A nanobody against a muconolactone isomerase domain-containing protein

The surface covered by the binder was a patch of helix, loop and strand, mixing nonpolar side chains with polar and acidic ones, on a muconolactone isomerase domain-containing protein from Bacteroidota. All structures and binding verdicts here came from computation, not from experiment.

Target sequence: MNQFMVEILLPTYMSDALFAYLPQQQRVVNKLFKQGIICSYSFALNRSKIWIVFNCACKSDVADFVEQFPIAAYTDYTISELAFSEQLDYAISTMSLN

Starting nanobody: QVQLVESGGRLVQTGGSLRLSCAASGDTFSIIAMGWFRQAPGKEREFVAAIARKNSNTYYADSVAGRFTISRDNAKNTVALQMNSLKPEDTAIYYCAADVKLSRRYVLQYWGQGTQVTVSS

Predicted structure:
Amino acid sequence: MNQFMVEILLPTYMSDALFAYLPQQQRVVNKLFKQGIICSYSFALNRSKIWIVFNCACKSDVADFVEQFPIAAYTDYTISELAFSEQLDYAISTMSLN
Amino acid sequence: QVQLVESGGRLVQTGGSLRLSCAASGDTFSIIAMGWFRQAPGKEREFVAAIARKNSNTYYADSVAGRFTISRDNAKNTVALQMNSLKPEDTAIYYCAADVKLSRRYVLQYWGQGTQVTVSS
Repeated sequence: MNQFMVEILLPTYMSDALFAYLPQQQRVVNKLFKQGIICSYSFALNRSKIWIVFNCACKSDVADFVEQFPIAAYTDYTISELAFSEQLDYAISTMSLN
Repeated sequence: QVQLVESGGRLVQTGGSLRLSCAASGDTFSIIAMGWFRQAPGKEREFVAAIARKNSNTYYADSVAGRFTISRDNAKNTVALQMNSLKPEDTAIYYCAADVKLSRRYVLQYWGQGTQVTVSS
């Protein structure tokens, strides 16, 4: 399994239809987390971008997931294969408690 | 510019079925999604269903999931809403909508005139 960074660009204005897709988008994201297919999901404060780290065998598998997102029709994206991805592990010191 | 024409709204009995249709004309290559919204008397317009152009994925409001099916004719820029097991609560004006991507960051939404669906007891 390899890791891929996806950068998704969102429209400046959120139409009624795009807004209506958000609950389903959250359900898909939750499922992918539970399956271990993604390990991070970040949304920019100004709503312009989403960043996702995927755990997949190849770039085409990542593209298949992104193309099936509820919001996919509204977005453009890029995929970069990562040499590595490290995050500070807060689970022992900061998990759910603070 | 996109024009949307709905058809198929009428009076039906509870438990009945009805098929709505929406045809898009004009600059249809820029359409990225089409869908249906409805507005009952005294209520705000609510989302019903949508279908994305690129991947044909469908999305439904919880209140209609399992009873309504949205579909698209790939060649004709037409979307349909098959409504089964209709309830009095489904009575509303149904509006077709299309989202058009004008630029990388700008999406404009077009609306049809609406078609009345009335479900009697």

Residues were numbered sequentially along each chain, without an antibody numbering scheme. Initially, the binder's CDR1 lay against target Ala73 and Tyr74, CDR2 met Tyr21, Gln24 and the stretch around Glu67, and CDR3 reached Ser15, Tyr74, Asp76 and the loop around Pro11. Each mutant was compared with the parent, meaning the best design up to that point. All substitutions were in the binder.

1. A52I, in CDR2, was expected to enhance affinity greatly. Ala52 had only grazed target Ala73, whereas isoleucine packed against target Tyr21. The larger nonpolar side chain probably filled space beside the aromatic ring. In CDR3, Lys101 also gained a hydrogen bond to the backbone of target Thr75, and Arg104 met target Leu9. This mutant became the parent.

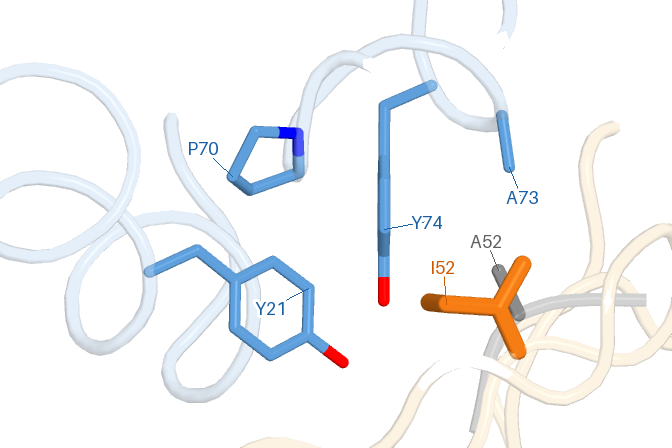
A52I near target Tyr21, Pro70, Ala73 and Tyr74, with the old side chain gray, the new one orange and target residues blue. These views use one predicted model apiece and draw its polar contacts as dashes; a bond that most other predictions lack is treated as absent in the text.

2. N57K/Y59R/K101I was far inferior by the score, and no reliable complex emerged. In the parent's CDR2, Asn57 hydrogen-bonded to target Gln68, and Tyr59 lay against target Tyr21, Gln24 and Pro70. Lys101 formed a salt bridge with target Asp76, which isoleucine could not reproduce. The three effects could not be separated, and the parent was kept.

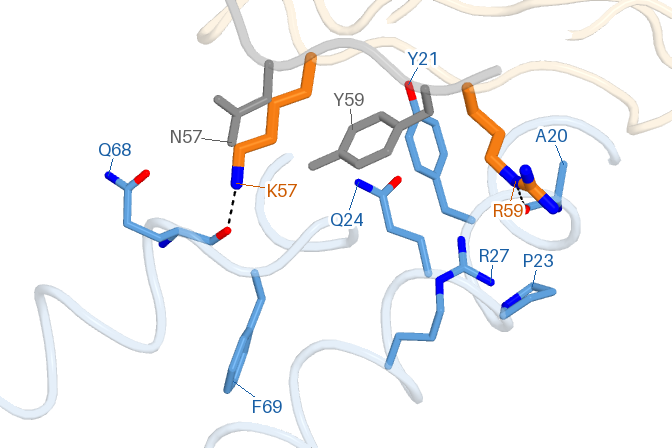
Y59R and N57K near target Tyr21, Gln24 and Gln68.

3. S30G, in CDR1, left predicted binding essentially unchanged and was not retained. Neither serine nor glycine touched the target consistently. Binder Tyr106 lost its packing against target Tyr13 at no evident cost.

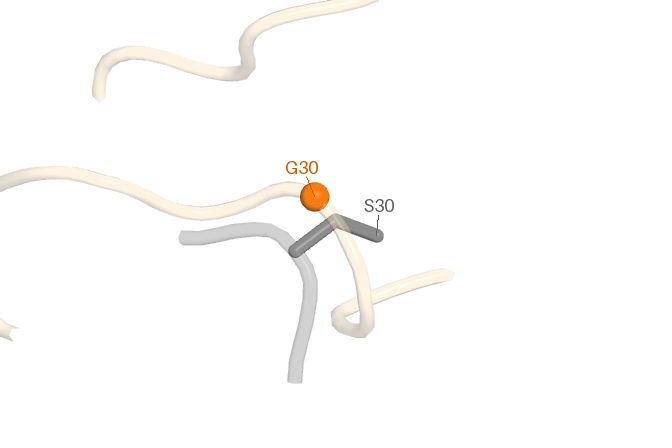
S30G, with no target residue near enough to draw.

4. With A50R/N57Y/Y106M, predicted binding was much weaker, and the model could not place the binder with confidence. Ala50 of CDR2 had sat against target Tyr21, where a long, charged arginine may have lacked room. However, Asn57 and the CDR3 residue Tyr106 had also made contacts, so the cause remained open. The parent stood.

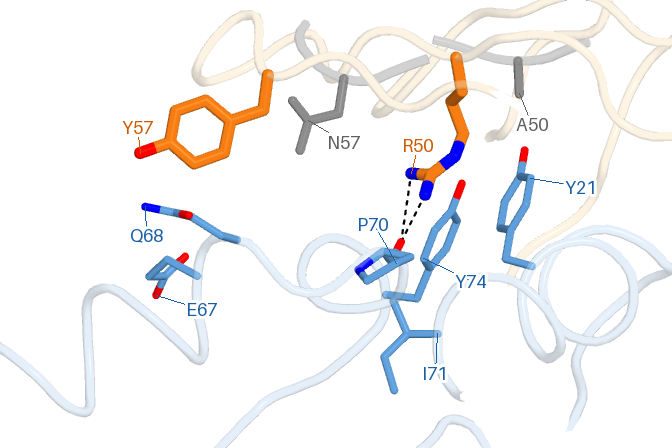
A50R and N57Y near target Tyr21, Gln68 and Pro70.

5. I32Q, in CDR1, was expected to reduce affinity sharply and was discarded. Ile32 had packed against target Ala73 and Tyr74, while the glutamine mutant had no dependable binding geometry. A polar amide was presumably a poor replacement for hydrocarbon against a methyl group and an aromatic ring.

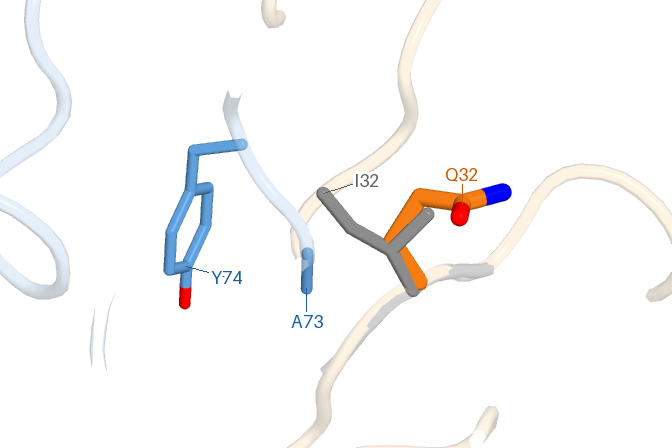
I32Q beside target Ala73 and Tyr74.

6. V107Y, in CDR3, was inferior by the score and was set aside. Tyrosine touched the same target residues as valine, Pro11 and Tyr74, so its bulk brought no new partner. Binder Lys101 lost its hydrogen bond to the backbone of target Thr75. The ring may have displaced the loop a little, although the contacts gave only a partial explanation.

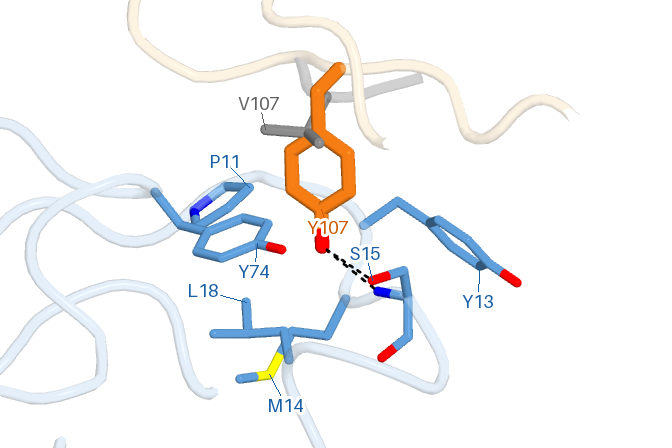
V107Y near target Pro11, Leu18 and Tyr74.

7. N57T/R105L/Q109Y was expected to hurt badly, and its placement on the target was uncertain. In CDR3, Arg105 had packed against target Leu9 and hydrogen-bonded to Leu10 and Thr12, while Gln109 had touched target Ser15. Leucine could in principle keep main-chain bonds but offered no polar side chain. With Asn57 also replaced, no single substitution could be blamed, and none was kept.

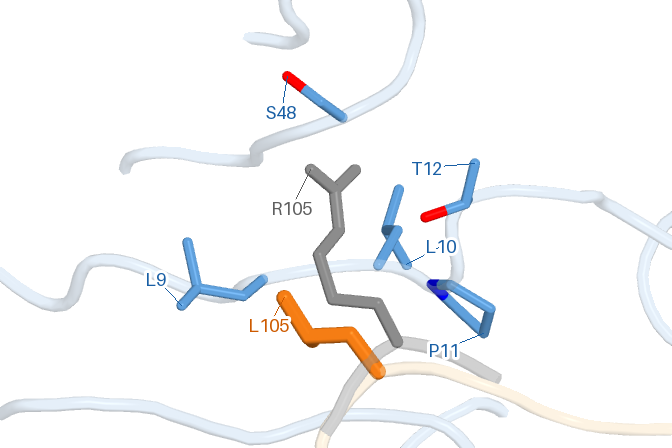
R105L beside target Leu9, Leu10, Pro11 and Thr12.

8. Y59N, in CDR2, was expected to help. Asparagine gave up the tyrosine's packing against target Gln24 and Pro70, kept contact with Tyr21 and added a hydrogen bond to the Ala20 backbone. The backbones of binder Ala50 and Asn57 now hydrogen-bonded to target Tyr21, and Asn57 switched from target Gln68 to Gln24. Binder Phe47 and Tyr106 lost contact with target Tyr21 and Tyr13, respectively. The smaller side chain apparently let CDR2 settle into a better polar fit against the helix. This mutant became the parent.

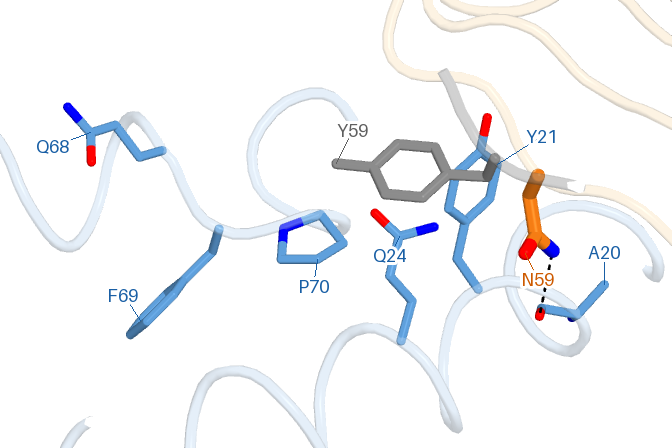
Y59N near target Ala20, Tyr21, Gln24 and Pro70.

9. I31L/R53F/K101R was superior by the score. Positions 31 in CDR1 and 53 in CDR2 made no lasting contact before or after. Arg101 exchanged the lysine's links to target Thr75 and Asp76 for hydrogen bonds to the backbones of Ala73 and Tyr74, and packed against Tyr74. Binder Ile52 also reached that ring, while Gln109 touched target Ser15 and bonded to the Asp16 backbone. Arginine's several hydrogen-bond donors made it a plausible contributor, but it was never tested alone. All three substitutions passed into the new parent.

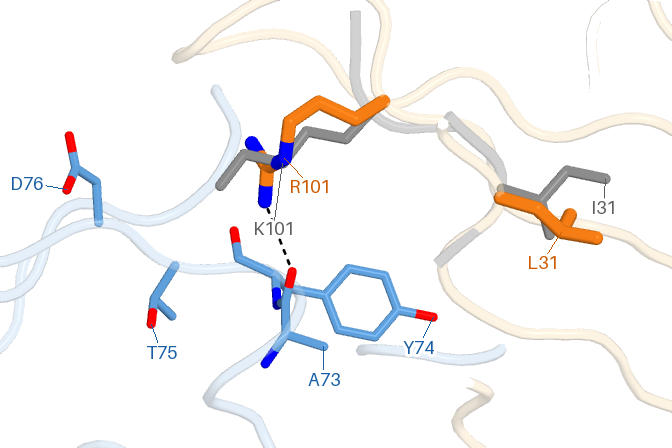
K101R and I31L, with target Ala73, Tyr74, Thr75 and Asp76.

10. L102R, in CDR3, was level with the parent by the score. Neither side chain engaged the target steadily, which probably explained why the charge was tolerated. A new hydrogen bond from the binder's Ile52 backbone to target Tyr21 brought no clear benefit, and leucine stayed.

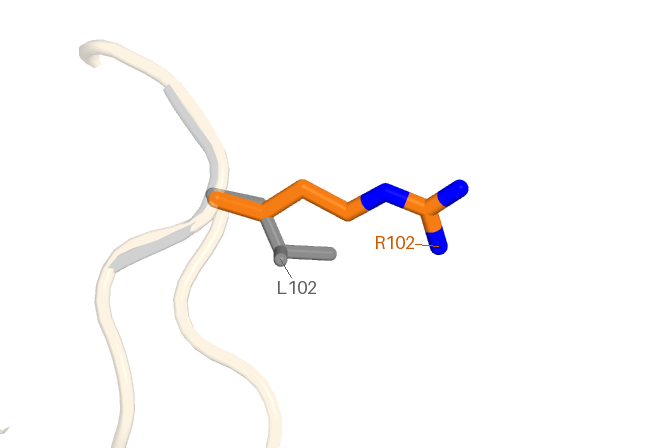
L102R, with no target residue within drawing range.

11. For N57H/N59F/D99Y, predicted binding was far weaker, with no trustworthy model of the complex. Asn57 and Asn59 had bonded to target Ala20, Tyr21 and Gln24, and Asp99 of CDR3 to target Ser15 and Tyr74. Three compact polar groups gave way to rings, which may have crowded both hydrogen-bond networks. Their individual effects were unresolved, and the mutant was dropped.

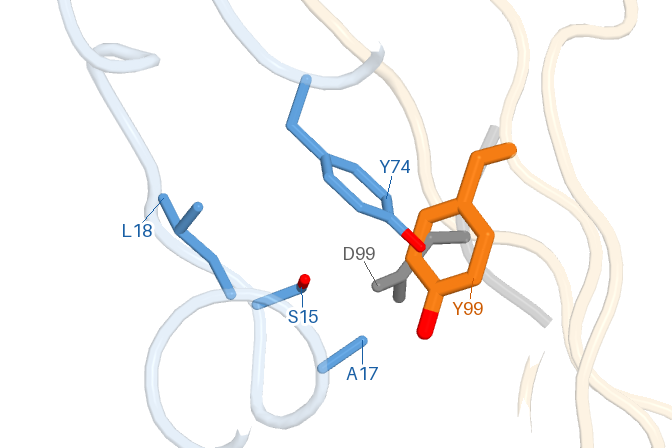
D99Y near target Ser15, Leu18 and Tyr74.

12. I32V/D99G/Q109R was expected to reduce affinity severely and yielded no convincing complex. Valine shortened the side chain facing target Ala73 and Tyr74, glycine removed the carboxylate that bonded to Ser15 and Tyr74, and arginine replaced an amide bonded to Asp16. Any of these could have mattered, although Asp99 had now been replaced in two strongly disfavored mutants. The parent remained.

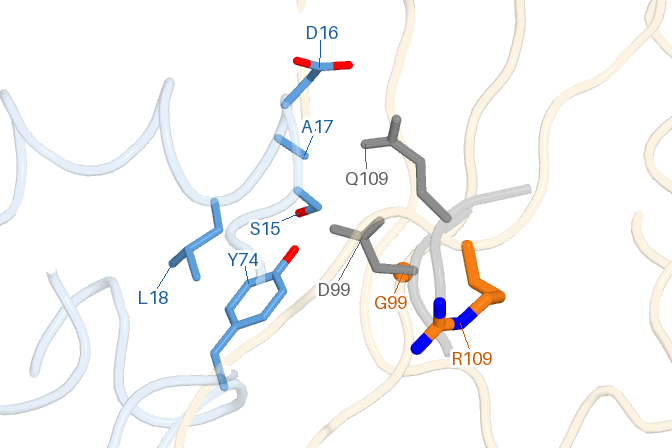
Q109R and D99G, laid onto the parent's pose near target Ser15, Asp16 and Tyr74.

13. N59Y/Y106E/Q109E was much inferior by the score and was not adopted. Tyr59 regained its old packing but lacked the bond to target Ala20, and the binder's Ala50 and Asn57 backbones lost their bonds to target Tyr21, reversing the gains of mutant 8. Glu106 abandoned the tyrosine's contacts with target Thr12 and Tyr13. Glu109 bonded to the backbones of target Asp16 and Ala17, but placed a negative charge close to Asp16, where repulsion was likely.

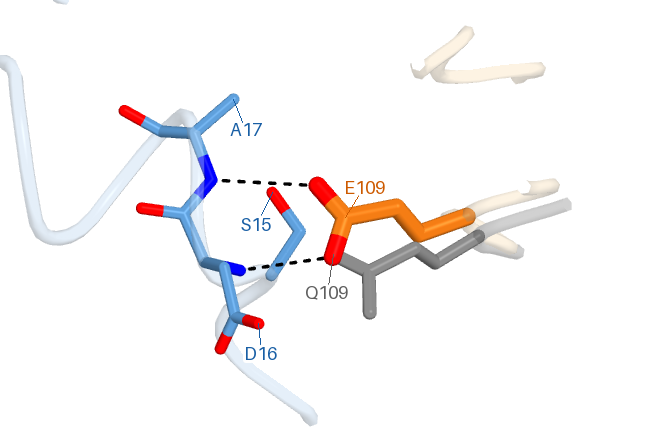
Q109E beside target Ser15, Asp16 and Ala17.

14. I52K, in CDR2, was expected to hurt greatly. Isoleucine had packed against target Tyr21 and Tyr74, whereas the lysine mutant could not be positioned reliably. Burying a charge between these rings was probably costly. Since alanine had also been inferior, the site seemed to need both bulk and nonpolar character, and isoleucine was retained.

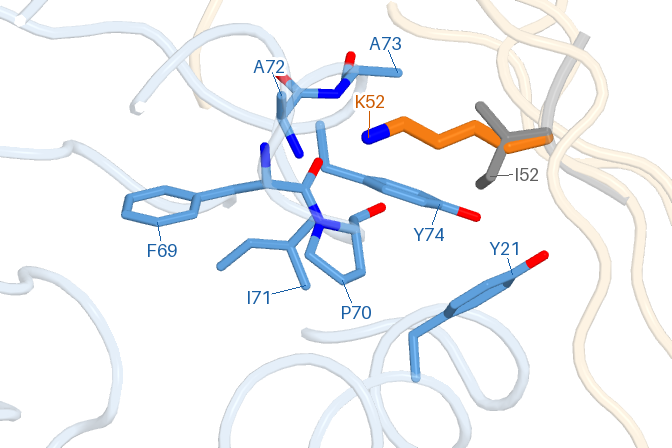
I52K, laid onto the parent's pose near target Tyr21, Pro70 and Tyr74.

15. T58N, in CDR2, made no appreciable difference to predicted affinity. Both residues hydrogen-bonded to target Gln24 through their own backbone, so the side chain probably mattered little. The bond from the binder's Ile52 backbone to target Tyr21 appeared again, and the parent was kept.

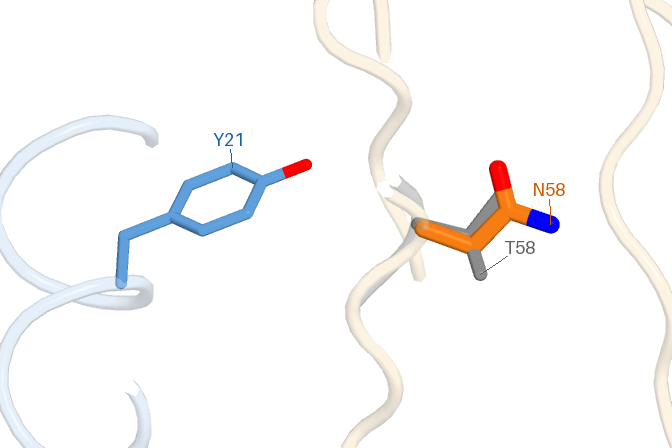
T58N, shown with target Tyr21.

16. Y106E, in CDR3, was expected neither to help nor to hurt and was not carried forward. Glutamate lost the tyrosine's packing against target Thr12 and Tyr13, which therefore seemed dispensable. This suggested that the penalty in mutant 13 came mainly from N59Y, Q109E or both.

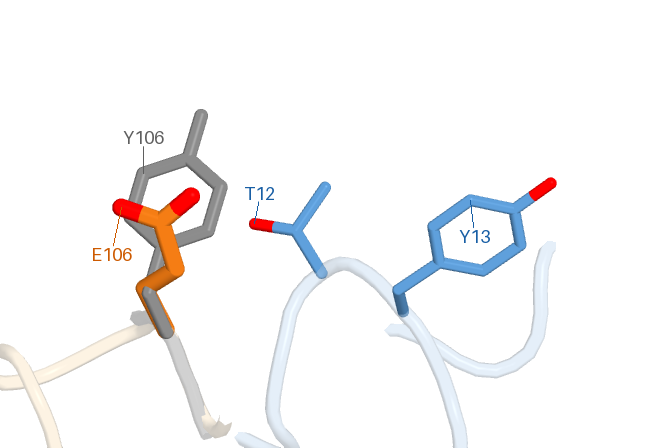
Y106E beside target Thr12 and Tyr13.

The best design overall was mutant 9, which carried I31L/A52I/R53F/Y59N/K101R. Its interface was modelled with confidence, and its predicted binding was much stronger than that of the starting nanobody.

Final nanobody: QVQLVESGGRLVQTGGSLRLSCAASGDTFSLIAMGWFRQAPGKEREFVAAIIFKNSNTNYADSVAGRFTISRDNAKNTVALQMNSLKPEDTAIYYCAADVRLSRRYVLQYWGQGTQVTVSS

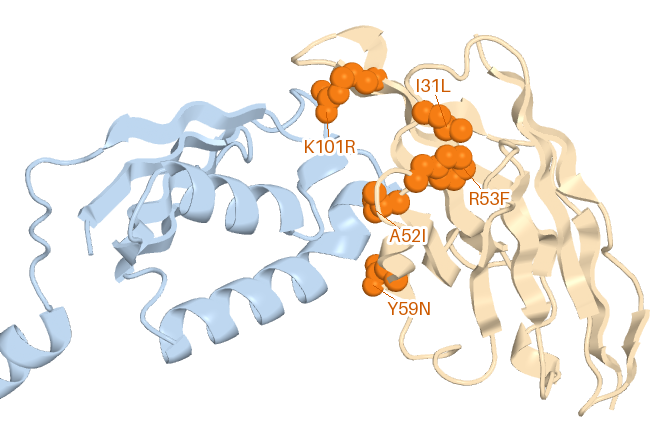
The final complex, with the target pale blue, the binder pale orange and side chains that differ from the start as orange spheres.

The predictions favored a binder built around the target's Tyr21 and Tyr74, with branched nonpolar side chains at binder positions 32, 52 and 107 and a small amide at 59 to bond to the Ala20 backbone. The preferred design also had Ala50 and Asn57 against target Tyr21, Asp99 and Arg101 at Tyr74, Arg105 along the loop at Thr12 and neutral Gln109 beside Asp16, although these positions were varied only in combinations. Binder Lys54 and Arg104 paired with target Glu67 and Asp76 but were not tested. Positions 30, 58, 102 and 106 tolerated the substitutions tried. The predictions argued against glutamine at 32, lysine at 52, tyrosine at 59 or 107 and, less certainly, losing Asp99 or placing an acid beside target Asp16.